# Reshaping a minibinder against the methyltransferase RsmD

The target was RsmD from Candidatus Pelagibacterales, an enzyme that methylates a guanine in 16S ribosomal RNA. The binding site spanned one face of a helix and the neighbouring strands and loops.

Target sequence: MRIISGKLKGKTISFLKSSVTRPLKDSVKENIFNIIIHSNLFNVKIKNSNILDLYSGVGSFGLECISRGAEKITFVEKDKNTGEILKKNLKNLDIKKNTTVIIDEIENFLKKDFSEKFEIIFLDPPFADESCLQKLKLIKKKKNYKKDHLIIIHRERKSFENFEDILSPLVTKQYGRSKIIFGKFLI

Starting binder, a helical design of 68 residues: DEEEEARSFIAIVIRELRRYQRSGDPDDRENVRFFLRFLARKIARVRDPRARRRFRRQLAAIRRAFAQ

A model of the two together, with the target as the first chain:
Amino acid sequence: MRIISGKLKGKTISFLKSSVTRPLKDSVKENIFNIIIHSNLFNVKIKNSNILDLYSGVGSFGLECISRGAEKITFVEKDKNTGEILKKNLKNLDIKKNTTVIIDEIENFLKKDFSEKFEIIFLDPPFADESCLQKLKLIKKKKNYKKDHLIIIHRERKSFENFEDILSPLVTKQYGRSKIIFGKFLI
Amino acid sequence: DEEEEARSFIAIVIRELRRYQRSGDPDDRENVRFFLRFLARKIARVRDPRARRRFRRQLAAIRRAFAQ
Repeated sequence: MRIISGKLKGKTISFLKSSVTRPLKDSVKENIFNIIIHSNLFNVKIKNSNILDLYSGVGSFGLECISRGAEKITFVEKDKNTGEILKKNLKNLDIKKNTTVIIDEIENFLKKDFSEKFEIIFLDPPFADESCLQKLKLIKKKKNYKKDHLIIIHRERKSFENFEDILSPLVTKQYGRSKIIFGKFLI
Repeated sequence: DEEEEARSFIAIVIRELRRYQRSGDPDDRENVRFFLRFLARKIARVRDPRARRRFRRQLAAIRRAFAQ
């Protein structure tokens, strides 16, 4: 895996070689960022933004945001070994400021009493995890997002989750076996 | 800089068009269609009229190639 653009362009991201889940491919990541930057559908910018990277893995999405000038990244990953690789990636990339790595279950993090608000929230749950809608409801209830915000969800292409009652506008893109969903919380 | 943004986005759309032309994949075709919706607006924000006209000619060429 690699960083595609920004200050860290071309730098390698270390990852676990053995996985039952599909990691975010570089080509899919590139398309996500092209949609954020060029579509103008969601009125968000990566530069100077506060990012929440849920199910962060080794940090591919959040590290790309840092490279592209994001102000702050909060990574949440439940697996300790994966979280240690993420911390190693931050160290190897000389990223010391404005990052928080939380090794905890996503629900536990979302239930904590914090008032932080994010511009971009990325969710990359394992494809077998069917609780993504519940996580979104927690975020919406607590209003942990800015007025101008963007929710991005990575799912399997064949997934049948319906986000139409919680996100609008809703944009869905398909890239091979991946489905990427973009939206804003409905008010 | 709006000129650099438009130039960069045109390059991206050209790469996506060539990917679709090689693959014939409906996902690649829809990706090109999706980005074309926003390219005209991006070009319109370019302040230099000469650059803007050049980019509009490139957009017209991309649209013709995509329609084939």

All structures and binding effects here were computed, and experiments might show something different. Each mutant was made from the best design so far and compared with it. Substitutions always refer to the binder.

## Along the target helix

The first mutant combined R15K, N31T and F35Y. On binder helix 1, R15 had grazed target E30. On helix 2, binder N31 had hydrogen-bonded to target N31 and Y175, and F35 had rested on target N34 and I35.

Here the substitutions raised predicted binding, and all three were kept. K15 formed a salt bridge with target E30, Y35 hydrogen-bonded to target N31 and N34, and binder K42 settled against target H38. T31 only brushed the old partners of its position. Tyrosine adds a hydroxyl to the aromatic ring, which plausibly suited the two asparagines, although no substitution could be credited alone.

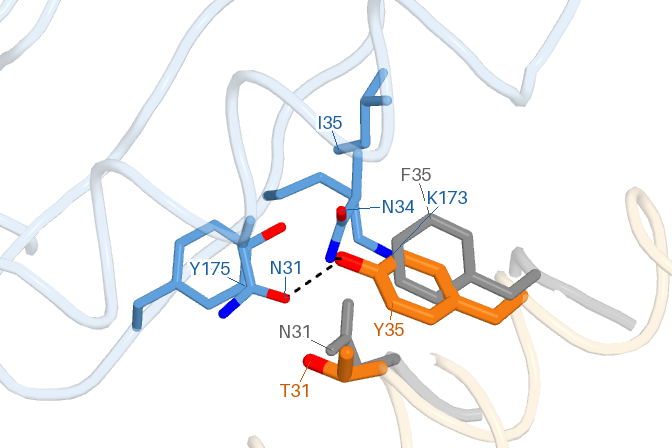
F35Y and N31T near target N31, N34 and Y175, with old side chains gray, new ones orange and target residues blue. Throughout, dashed lines are the polar contacts of just the one model drawn; a bond that most other predictions lack is treated as absent in the text.

The next mutant carried K15L, E16R, Y35Q and R41M. Binder K15 and Y35 had made the polar contacts just described, E16 had sat near the like-charged target E30, and R41 had skimmed target S39.

Within the binder, these changes sharply decreased predicted affinity and were dropped. No reliable complex emerged. Losing the salt bridge and the tyrosine ring may have outweighed any relief of repulsion at position 16.

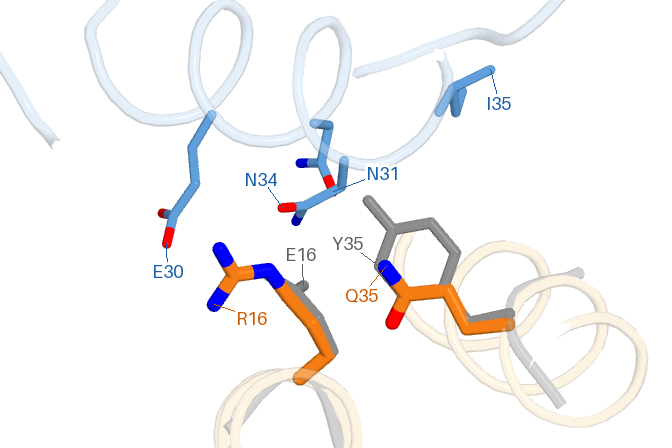
Y35Q and E16R, superimposed on the earlier design, near target E30, N31 and N34.

## Between the target helix and strands

F9Y and F34Q came together. F9, on binder helix 1, had leaned on target H38, while F34, on helix 2, had contacted target I35 and K173.

This pair was expected to weaken the complex greatly and was discarded. The binder could not be placed with confidence. Polar glutamine was perhaps a poor partner for target I35, though the added hydroxyl at position 9 may also have mattered.

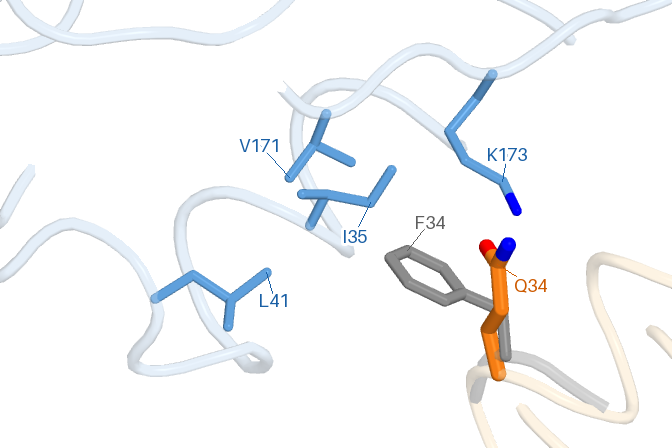
F34Q, overlaid on the earlier design, among target I35, L41, V171 and K173.

Another mutant replaced the same two rings with the nonaromatic, hydrophobic side chains of F9M and F34L.

Here modelled binding held about steady, so the best design so far stayed in place. M9 still met target H38, and L34 still met target I35, suggesting that hydrophobic contact mattered more than aromaticity at these positions.

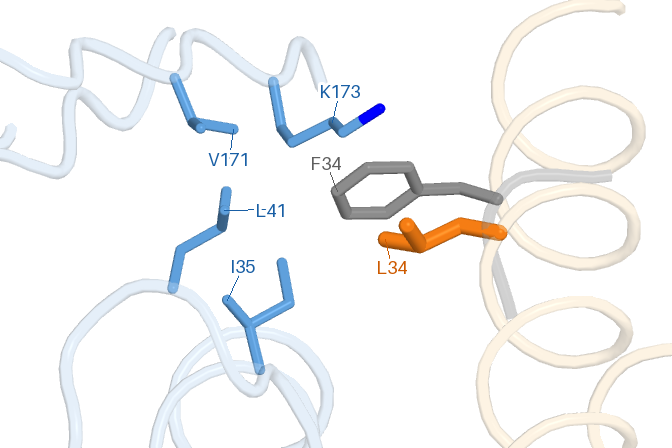
F34L beside target I35, L41, V171 and K173.

T31V exchanged a hydroxyl for a methyl group on a binder residue that had lightly touched target N31 and Y175.

The change decreased the binder's computed affinity and was not kept, even though valine nestled against target Y175. Because threonine and valine are similar in shape, the result suggested that a small side chain here benefited from being polar.

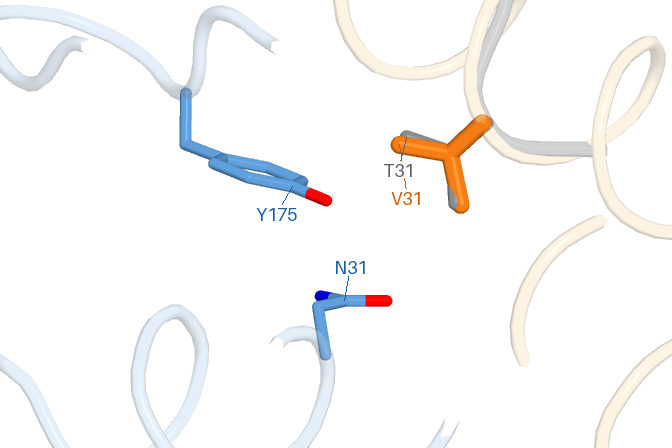
T31V next to target N31 and Y175.

F9Y, D27V, Y35T and F38T were then combined. On binder helix 2, D27 had formed a salt bridge with target R157 and a hydrogen bond to the backbone of G176, while F38 had covered target H38, S39 and L41. Binder F9 and Y35 had engaged the target helix.

The set was expected to weaken the complex severely and was rejected, with no dependable binding arrangement found. Valine cannot make aspartate's polar bonds, and threonine covers much less surface than a ring, so several contacts probably suffered at once.

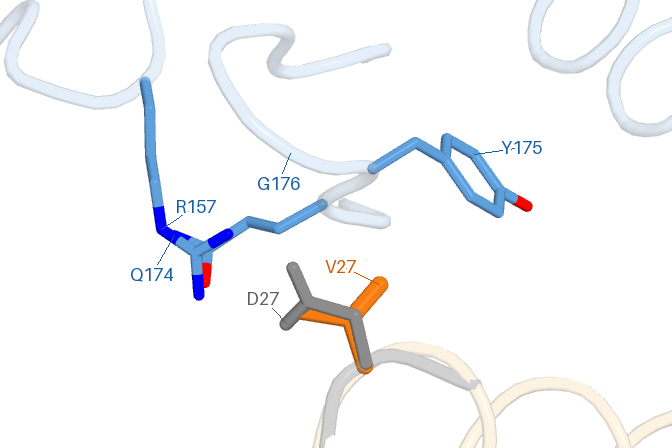
D27V, superimposed on the earlier design, near target R157, Q174, Y175 and G176.

I12T altered a residue of binder helix 1 that had lain against target N34 and H38.

Here the substitution lowered predicted binding, so isoleucine stayed. Threonine retained contact with target N34 but not H38, and binder Y35 lost its hydrogen bond to target N34. Isoleucine's hydrophobic bulk may have supported both its own contact and that nearby bond.

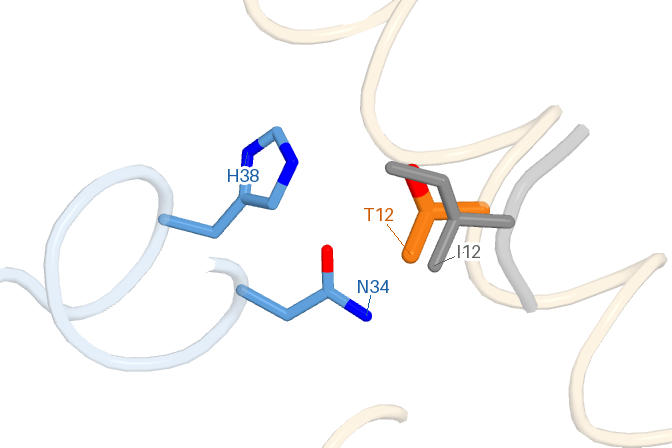
I12T beside target N34 and H38.

F34L returned, now with E30D. Binder F34 had touched target I35 and K173, and binder E30 had just reached K173.

Together the changes increased modelled affinity, and both were carried forward. L34 kept both contacts, while D30 remained marginal. Elsewhere, binder T31 gained a hydrogen bond to target K173, D27 met target Q174, and F38 traded target L41 for I35. Binder E16 also no longer sat close to target E30. The smaller side chains may have let helix 2 settle more favorably, but neither was tested alone.

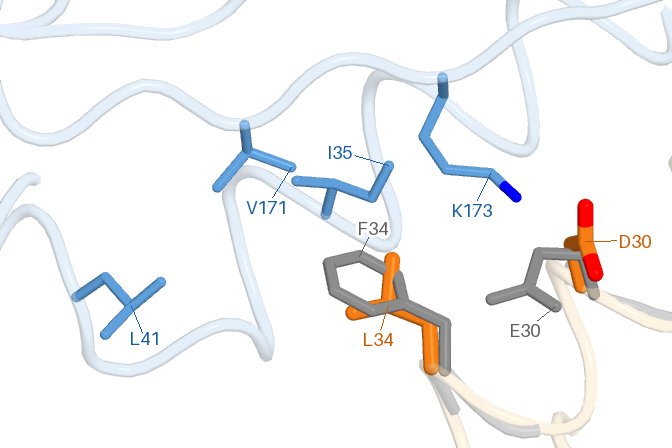
F34L and E30D near target I35, L41, V171 and K173.

## The end of the target helix and its loop

The following mutant carried I12Y, E16S, R19T and F38I. On binder helix 1, I12 had contacted target H38, E16 had grazed target N31, and R19 had formed a salt bridge with target E30. Binder F38 had spanned target I35, H38 and S39.

This combination was expected to make the complex far weaker and was set aside. Its binding geometry was uncertain. Removing a salt bridge while reshaping two side chains around target H38 was a plausible cause.

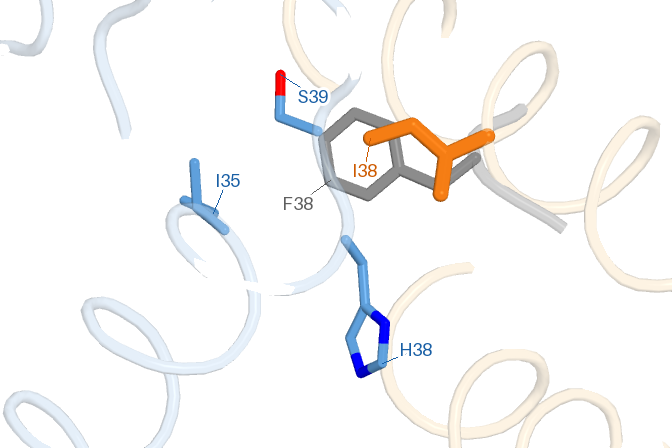
F38I against target I35, H38 and S39.

K15V, E16P, F38W and R41L came next. Binder K15 had paired with target E30, E16 and F38 had sat as just described, and R41 had brushed target S39 and L41.

Here predicted binding fell steeply, no convincing complex formed, and nothing was kept. Proline tends to disrupt helices, valine cannot form a salt bridge, and tryptophan needs more room than phenylalanine. Any of these could have contributed.

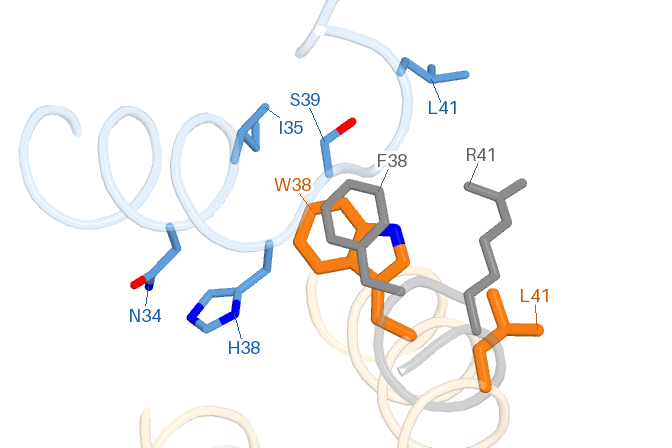
F38W and R41L near target I35, H38, S39 and L41.

R41A, made alone, shortened that same arginine on binder helix 2, at the fringe of target S39 and L41.

The change increased the binder's predicted affinity and joined the best design so far. Alanine tucked against target N40. A small, helix-favoring residue probably fitted beside this loop more easily than a long, charged one.

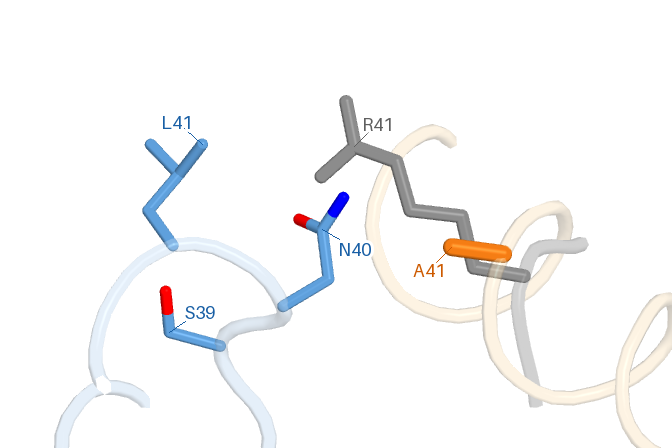
R41A beside target S39, N40 and L41.

I12T, L34Y and F38V changed three hydrophobic binder residues. I12 had met target H38, L34 had met target I35 and K173, and F38 had covered target I35, H38 and S39.

The trio was expected to weaken the complex greatly and was dropped. The binder's placement became unreliable. I12T had already been unfavorable alone, and shrinking binder position 38 may have added to the loss.

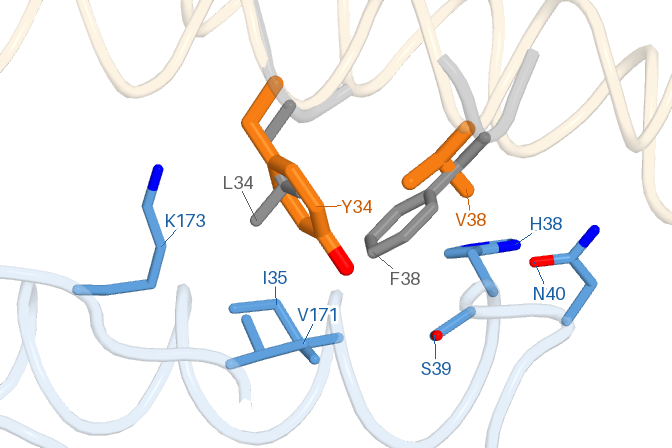
L34Y and F38V near target I35, H38, S39 and K173.

## Binder helix 2 and the surrounding scaffold

T31Q was paired with F38W. Binder T31 had hydrogen-bonded to target K173, and F38 had lain across the end of the target helix.

Here modelled binding dropped sharply, and the pair was discarded. With no trustworthy complex to inspect, crowding by the larger side chains was only a possible explanation.

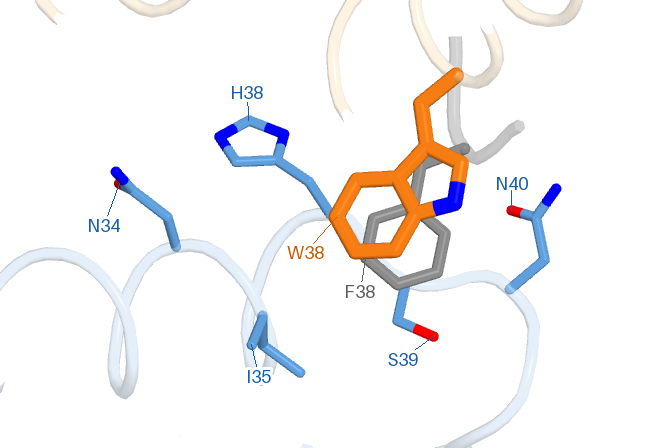
F38W among target N34, I35, H38, S39 and N40.

Another mutant combined K15M, D30F, T31R and R45Q. Binder K15 had paired with target E30, and T31 had bonded to target K173. Binder D30 and R45 had made glancing contact with target K173 and N40, respectively.

These changes greatly decreased computed affinity and were rejected. No clear binding mode remained. The lysine's salt bridge was no longer possible, and arginine at position 31 may have repelled target K173.

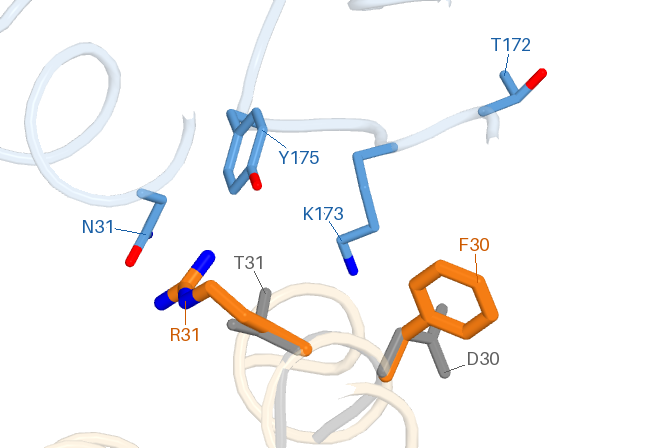
T31R and D30F, overlaid on the earlier design, near target N31, K173 and Y175.

A6V and S8D on binder helix 1 were combined with R33A on helix 2 and F66L on helix 3. None of the old residues had consistently touched the target.

The set was expected to strengthen the complex and was kept. The new residues made no lasting target contact either, so the contacts did not explain the gain.

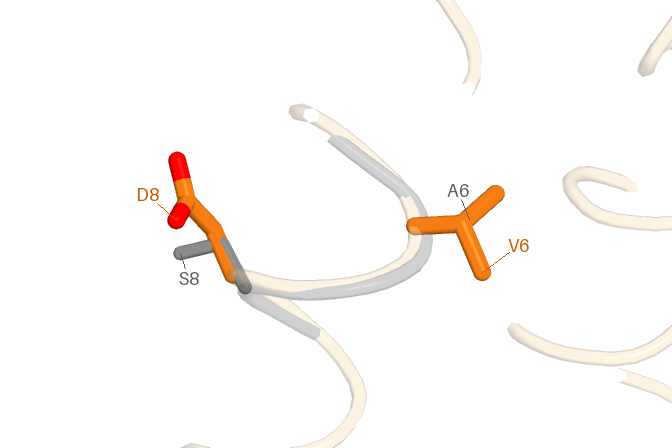
A6V and S8D, with no target residue close enough to draw.

## What the predictions favor

That mutant was the best design overall, with far better predicted binding than the start. It carried A6V, S8D, R15K, E30D, N31T, R33A, F34L, F35Y, R41A and F66L.

Final sequence: DEEEEVRDFIAIVIKELRRYQRSGDPDDRDTVALYLRFLAAKIARVRDPRARRRFRRQLAAIRRALAQ

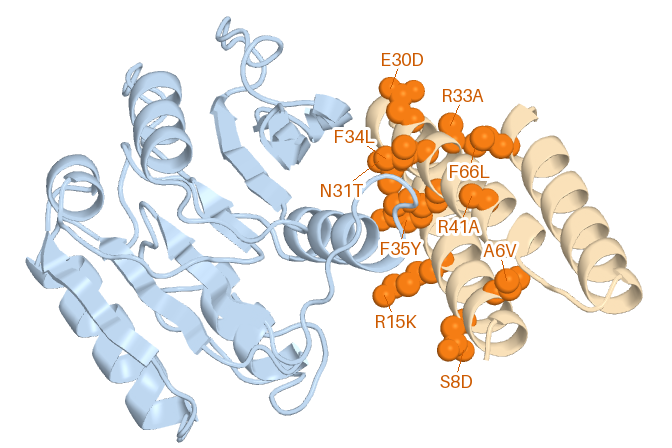
The final complex, with the target pale blue, the binder pale orange and side chains that differ from the start as orange spheres.

The predictions favored hydrophobic side chains around target I35 and H38, supplied by binder F9, I12, L34 and F38, with K42 adding a hydrogen bond to H38. Complementary charges flanked this patch: binder K15 and R19 faced target E30, and binder D27 faced target R157. A small polar residue suited binder position 31 near target K173, tyrosine at 35 matched target N31 and N34, and alanine at 41 fitted against target N40.

Single substitutions argued against making binder position 12 smaller and polar, or position 31 nonpolar. Combined substitutions warned, less specifically, against removing the salt bridges, replacing Y35 with a small polar residue, replacing F38, enlarging T31 or adding polarity at position 34.